# Reading a nanobody interface, one side chain at a time

Our target is the LpdD-like chaperone-like domain-containing protein of a Spirochaetota bacterium, or possibly one domain of it: MEIILAYRETKPYRIDVSVMEVGNEIIAIAEGGDKPHIGSIAIAVPCLSLRDNSSPSSTVSVYNFGGHKDDRIASPLADLIARALNRVTVVLAGIHIEHAEEQDIDGILAQMSEINKKIIRKLKNYKL

Our starting nanobody, numbered sequentially along its chain, is: QVQLQESGGGLVQAGGSLRLSCAASGRTFSDYDMGWFRQAPGKEREFVAAINWNGGLTNYADSVKGRFTISRDNAKNTVYLQMNSLKPEDTAVYYCAAARINPSGGEDYYWGQGTQVTVSS

Structure prediction before any mutation:
């Protein structure tokens, strides 16, 4: 297992993303907030964005642990990494804010979108 | 957003060849998977070929495998479709398409205006 990327932000919310190689596959962990946990697992199989012209298909399978909504973090990241590297990717995500309000959830999702851009740019430049 | 302009269409005899080009402008070309679709009169638009952002993955419709080749030149912001051994059933308007994964999830799609390919028997 080899870590190929570690990314950390502390504001406005603490978010840590680690990306690792395991053989030919990718594992990434996105965690943060007040207390570590895993709320969701997403598995992405790489595919071309352009396929059947009736609708794009998602190749991401998602499992949420009871009541958690971390799939909104796990699923986009898994899909993005899998397509960027052309490798099967598993993402474990858990960002927990004590007494989170709607604006905290919206803020975390916006922050993750920006983090995803940076991660994907770095991964596309990574020699595998 | 990206703007796409196709070229290289025209009239060709069966068994002949054409090379379609699609020039992209506006945004970084390497953000996009690229592809070709076609639509014959009275038919639904169908997938022809696609290539991922760095050229490492391609896919073709069964009807064109072995005859058509998709490629891209990221330095020139251009995707190509080399069409060999053309048949009358390849007659269609060919559309260039670009797609990327939205960093928030989902996909953004962009289409060219199309170029006519006519294959005479």
């Amino acid at each position: 297992m080899e870590i190929i990327l570690a990314y950390r932000e502390t504001k406005p919310y603490r978010i840590d993303v680690s990306v690792m190689e395991v053989g030919n596959e990718i594992i990434a962990i996105a965690e943060g907030g007040d207390k570590p946990h895993i709320g969701s697992i997403a598995i992405a199989v790489p595919c071309l964005s352009l396929r059947d012209n009736s609708s794009p298909s998602s190749t991401v399978s998602v499992y949420n642990f009871g009541g958690h909504k971390d799939d909104r973090i796990a699923s986009p990241l898994a899909d993005l990494i899998a397509r960027a590297l052309n490798r099967v990717t598993v993402v474990l995500a858990g960002i927990h804010i004590e007494h989170a309000e709607e604006q905290d959830i919206d803020g975390i999702l916006a922050q993750m979108s920006e983090i995803n851009k940076k991660i994907i740019r770095k991964l596309k430049n990574y020699k595998l | 957003q990206v703007q796409l302009q196709e070229s290289g269409g025209g009239l060709v005899q069966a068994g002949g060849s054409l090379r379609l080009s699609c020039a992209a402008s506006g945004r970084t070309f390497s953000d996009y998977d690229m592809g070709w679709f076609r639509q014959a009169p009275g038919k639904e638009r169908e997938f022809v070929a696609a290539i991922n952002w760095n050229g490492g993955l391609t896919n073709y419709a069964d009807s064109v495998k072995g005859r058509f080749t998709i490629s891209r030149d990221n330095a020139k912001n251009t995707v190509y479709l080399q069409m060999n051994s053309l048949k009358p059933e390849d007659t269609a308007v060919y559309y260039c398409a670009a797609a990327r994964i939205n960093p928030s999830g989902g996909e953004d799609y962009y289409w060219g205006q199309g170029t006519q390919v006519t294959v005479s028997s």

Every structure and binding effect here is computed, and none has been tested by experiment.

## 1. P103->R

We begin in the binder's CDR3, where P103 rests against target S113 and K117 and hydrogen-bonds through its backbone to N116. With P103->R, predicted binding deteriorates sharply relative to the starting design, our first parent. The variant finds no reliable placement. Proline probably braces this loop, while arginine adds flexibility and a positive charge near K117.

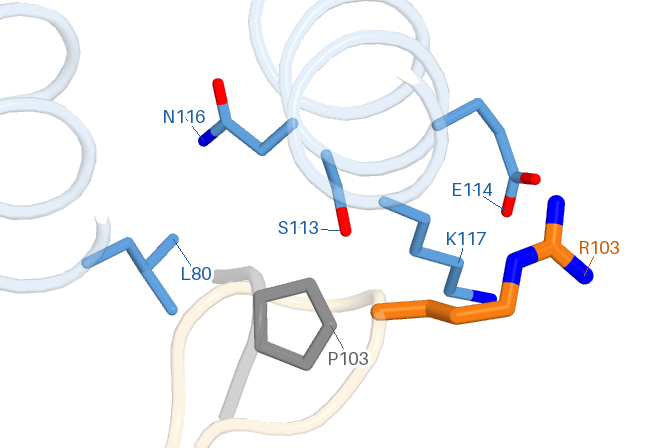
P103->R, overlaid on the parent's pose near target S113, N116 and K117, with the old side chain gray, the new one orange and target residues blue. Throughout, dashed lines are the polar contacts of just the one model drawn; the discussion ignores those that don't recur across predictions.

## 2. L57->F

In CDR2, L57 leans on target L48. The L57->F variant is predicted to underperform the parent by a wide margin, and its position on the target is uncertain. Both side chains are hydrophobic, so shape is the likelier issue: a rigid ring may not fit where leucine does.

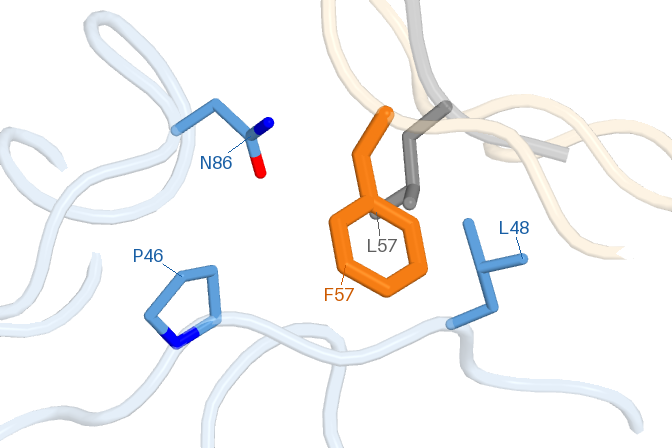
L57->F beside target P46, L48 and N86.

## 3. D31->E and T58->Y

Now take two peripheral residues together. D31 in CDR1 grazes target R121 and K124, and T58 in CDR2 grazes L48. The pair is a large predicted loss for binding, with no dependable complex. Both side chains grow, but we cannot assign blame from this variant.

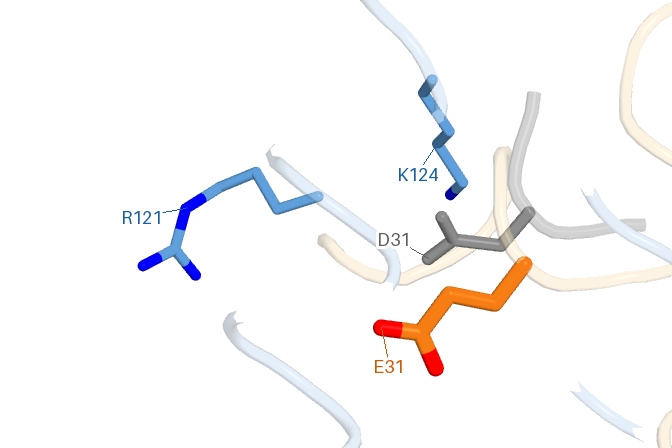
D31->E beside target R121 and K124.

## 4. D33->I and A98->W

D33 in CDR1 hydrogen-bonds to target S49, including its backbone, while A98 in CDR3 just brushes L50. When we model both substitutions, the complex is strongly destabilized and has no trustworthy arrangement. Isoleucine cannot make those hydrogen bonds, and tryptophan demands far more room than alanine. Either could be responsible.

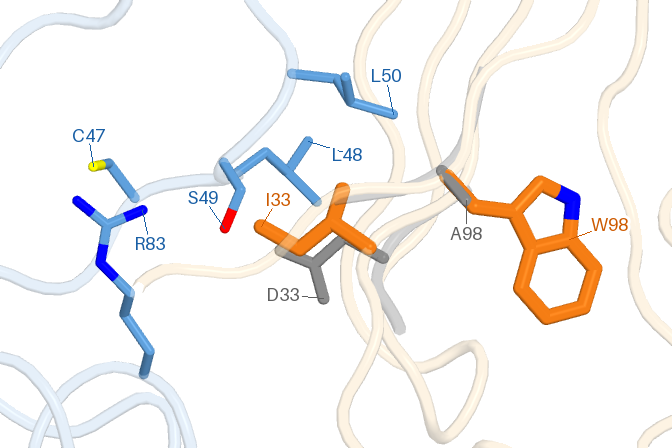
D33->I and A98->W, overlaid on the parent's pose near target L48, S49 and L50.

## 5. Y109->W

Y109 in CDR3 lies against target L50. Once it becomes tryptophan, we expect the binder to grip more loosely than the parent does. No convincing pose emerges. The residue stays aromatic, but the broader ring system may suit this space less well.

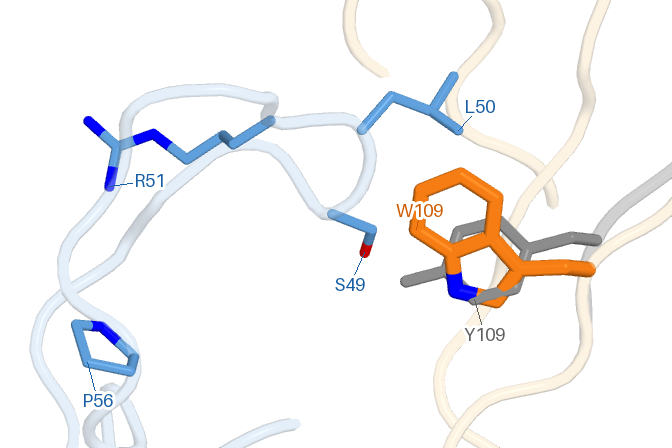
Y109->W beside target S49, L50 and R51.

## 6. G105->D and Y109->F

Staying in CDR3, G105 skims target P76, and Y109 again starts against L50. For this pair, modeled binding falls far below the parent's, and the placement is unreliable. Aspartate restricts the backbone and adds charge, while phenylalanine drops tyrosine's hydroxyl. We cannot separate their effects.

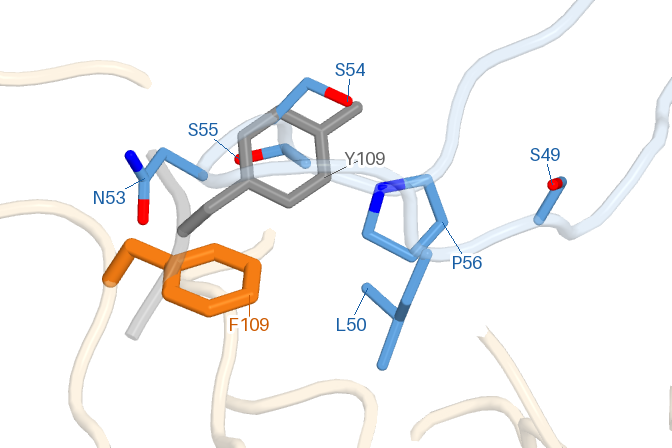
Y109->F beside target S49, L50 and N53.

## 7. D31->E

Here is D31->E on its own, at that light contact with target R121 and K124. Its predicted binding trails the parent's badly, again without a credible pose. So this substitution is enough to do damage without T58->Y. The charge is unchanged, and such faint contacts don't explain the result.

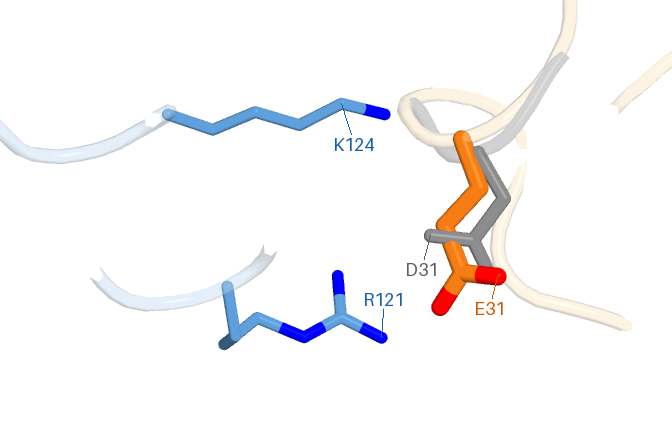
D31->E, overlaid on the parent's pose near target R121 and K124.

## 8. W53->R and E107->I

W53 in CDR2 sits against target A84 and K124 and hydrogen-bonds to the A84 backbone. E107 in CDR3 forms a salt bridge with R83. Replacing both is a heavy predicted loss, and the binding mode becomes uncertain. Arginine brings positive charge toward K124, and isoleucine cannot form a salt bridge, so either substitution may contribute.

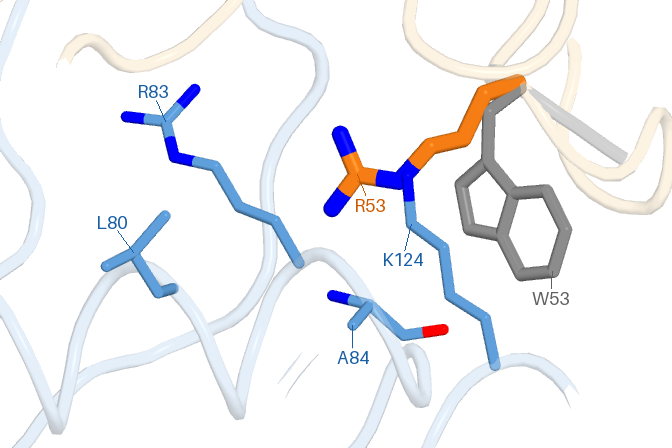
W53->R, overlaid on the parent's pose near target R83, A84 and K124.

## 9. D33->E

Back to D33 and its hydrogen bonds with target S49. When we model glutamate here, the complex is stabilized. E33 lies along L48, S49 and L50, bonding to the backbones of S49 and L50. Nearby, binder A50 trades target L50 for L48, and binder L57 picks up C47. The extra methylene probably lets the carboxylate reach more backbone. This variant becomes the parent.

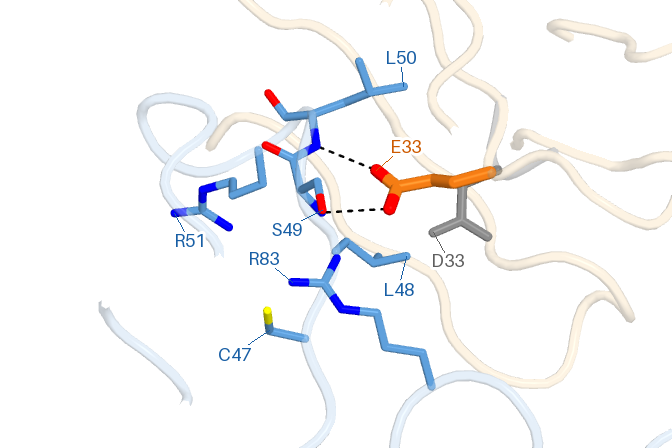
D33->E beside target L48, S49 and L50.

## 10. S30->T

S30 in CDR1 hydrogen-bonds through its backbone to target K124. With threonine here, the binder is expected to hold on more tightly than the parent. T30 keeps the same bond, so the contacts don't explain the gain, though a branched side chain might steady the loop. We carry T30 forward with E33.

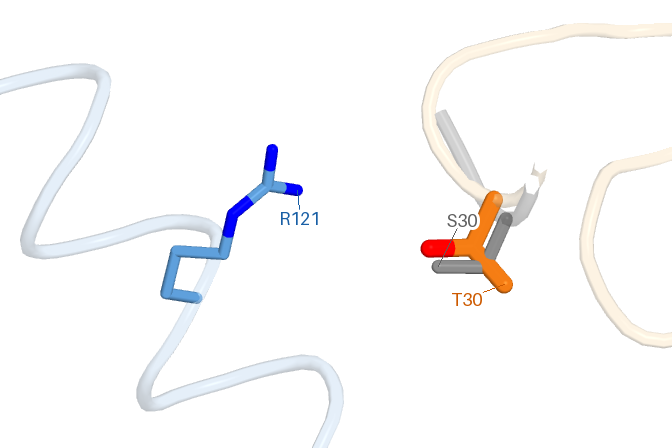
S30->T beside target R121.

## 11. D31->N

In this parent, D31 only just reaches target K124. With D31->N, predicted binding deteriorates steeply, and the pose is unresolved. Asparagine keeps the size and loses the charge, whereas glutamate kept the charge and added length. Perhaps the site needs both of aspartate's properties, although its contacts don't show why.

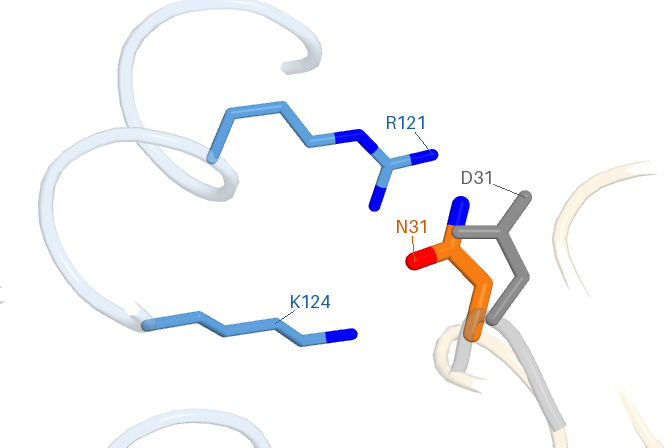
D31->N, overlaid on the parent's pose near target R121 and K124.

## 12. A50->V

Binder A50, in CDR2, now touches target L48. The A50->V variant underperforms the parent in predicted binding. Valine reaches both L48 and L50 of the target, but binder L57 loses C47. The added bulk may nudge its neighbors out of place.

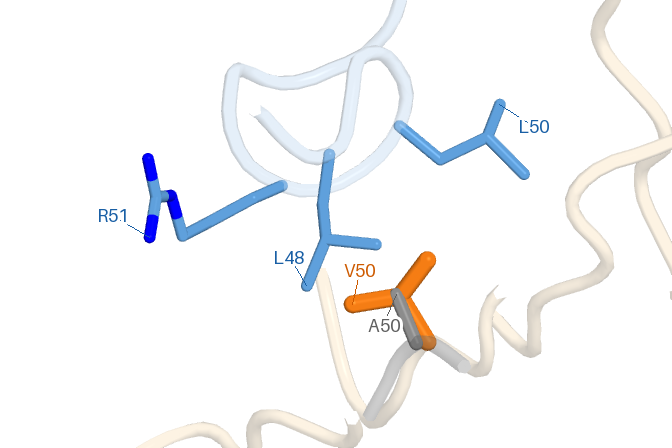
A50->V beside target L48, L50 and R51.

## 13. N59->S and I101->T

N59 in CDR2 rests against target R51, and I101 in CDR3 against L80 and R83. Together, these substitutions are a predicted gain for binding. S59 hydrogen-bonds to R51, while T101 keeps both neighbors and adds a hydrogen bond to R83. Small hydroxyl side chains plausibly suit these arginines, though we can credit only the pair. Both enter the parent.

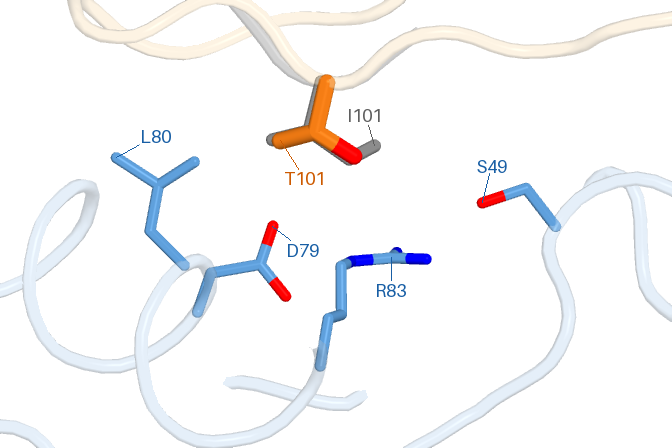
I101->T beside target D79, L80 and R83.

## 14. Y109->R

Y109 now covers target S49 as well as L50. When we model arginine here, the complex is destabilized. R109 still touches L50 and hydrogen-bonds to N53 and the S49 backbone. But binder T101 stops nestling against R83, and binder E107 loses its R83 salt bridge, along with its unfavorable closeness to D79. Tyrosine's particular shape may help keep CDR3 seated.

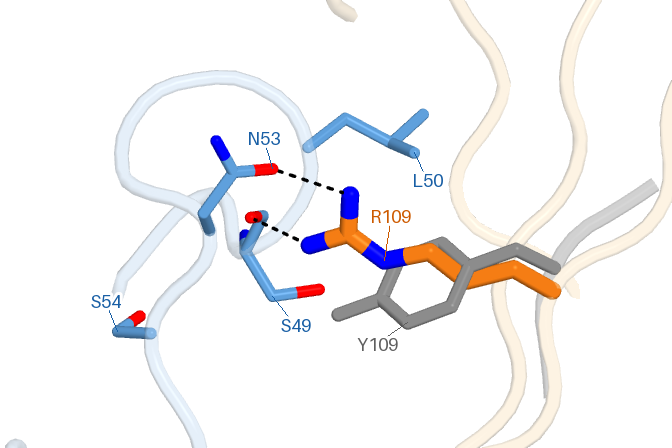
Y109->R beside target S49, L50 and N53.

## 15. E33->I

E33 runs along target L48 to L50, bonding to the backbone. Once it becomes isoleucine, we expect a far looser grip than the parent's, and the model offers no dependable pose. This time the substitution stands alone. Despite the neighboring leucines, the site seems to need a hydrogen-bond acceptor, which both aspartate and glutamate supply.

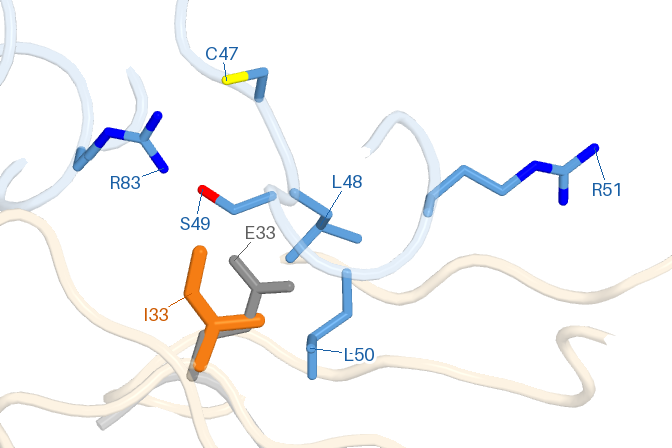
E33->I, overlaid on the parent's pose near target L48, S49 and L50.

## 16. N52->W

N52 in CDR2 makes glancing contact with target L48, R83 and N86. With N52->W, predicted binding deteriorates greatly relative to the parent.

Yet W52 spreads over P46, C47, L48, R83 and N86, and both it and binder W53 bond to the R83 backbone. Binder T101 gains a hydrogen bond to D79 but no longer lies against R83. Meanwhile, binder L57 loses C47, and binder E107 loses a hydrogen bond to S49. The large ring probably makes room for itself at the expense of a better fit.

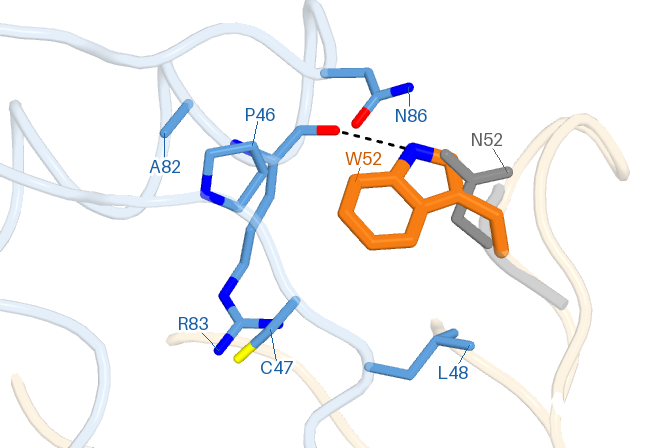
N52->W beside target P46, C47, L48, R83 and N86.

## What this target wants from a binder

Our best design is variant 13, which carries S30->T, D33->E, N59->S and I101->T. Its modeled interface is confident, and its predicted binding is far better than at the start.

Here is its sequence: QVQLQESGGGLVQAGGSLRLSCAASGRTFTDYEMGWFRQAPGKEREFVAAINWNGGLTSYADSVKGRFTISRDNAKNTVYLQMNSLKPEDTAVYYCAAARTNPSGGEDYYWGQGTQVTVSS

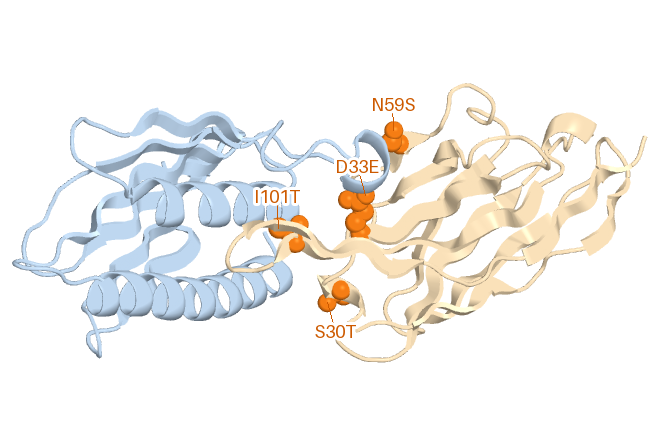
The final complex, with the target pale blue, the binder pale orange and side chains that differ from the start shown as orange spheres.

Around target L48 to L50, the predictions favor a hydrophobic cradle with an acidic anchor. Binder F37, F47, A97, A99 and Y109 surround L50, while A50 and L57 meet L48. Position 33 does best with glutamate, which bonds to the target's backbone.

At target R51 and R83, they favor polar partners: the hydroxyls of S59 and T101, taken as a pair, with E107 keeping its salt bridge. Farther along the target, P103 meets S113, N116 and K117, and W53 meets A84 and K124. Threonine is preferred at binder position 30, and aspartate at 31.

Finally, the predictions argue against extra bulk at binder positions 50, 52 and 57, isoleucine at 33, arginine at 103, and tryptophan or arginine at 109. They favor modest adjustments that preserve the surrounding fit, since new contacts at one residue can cost its neighbors theirs.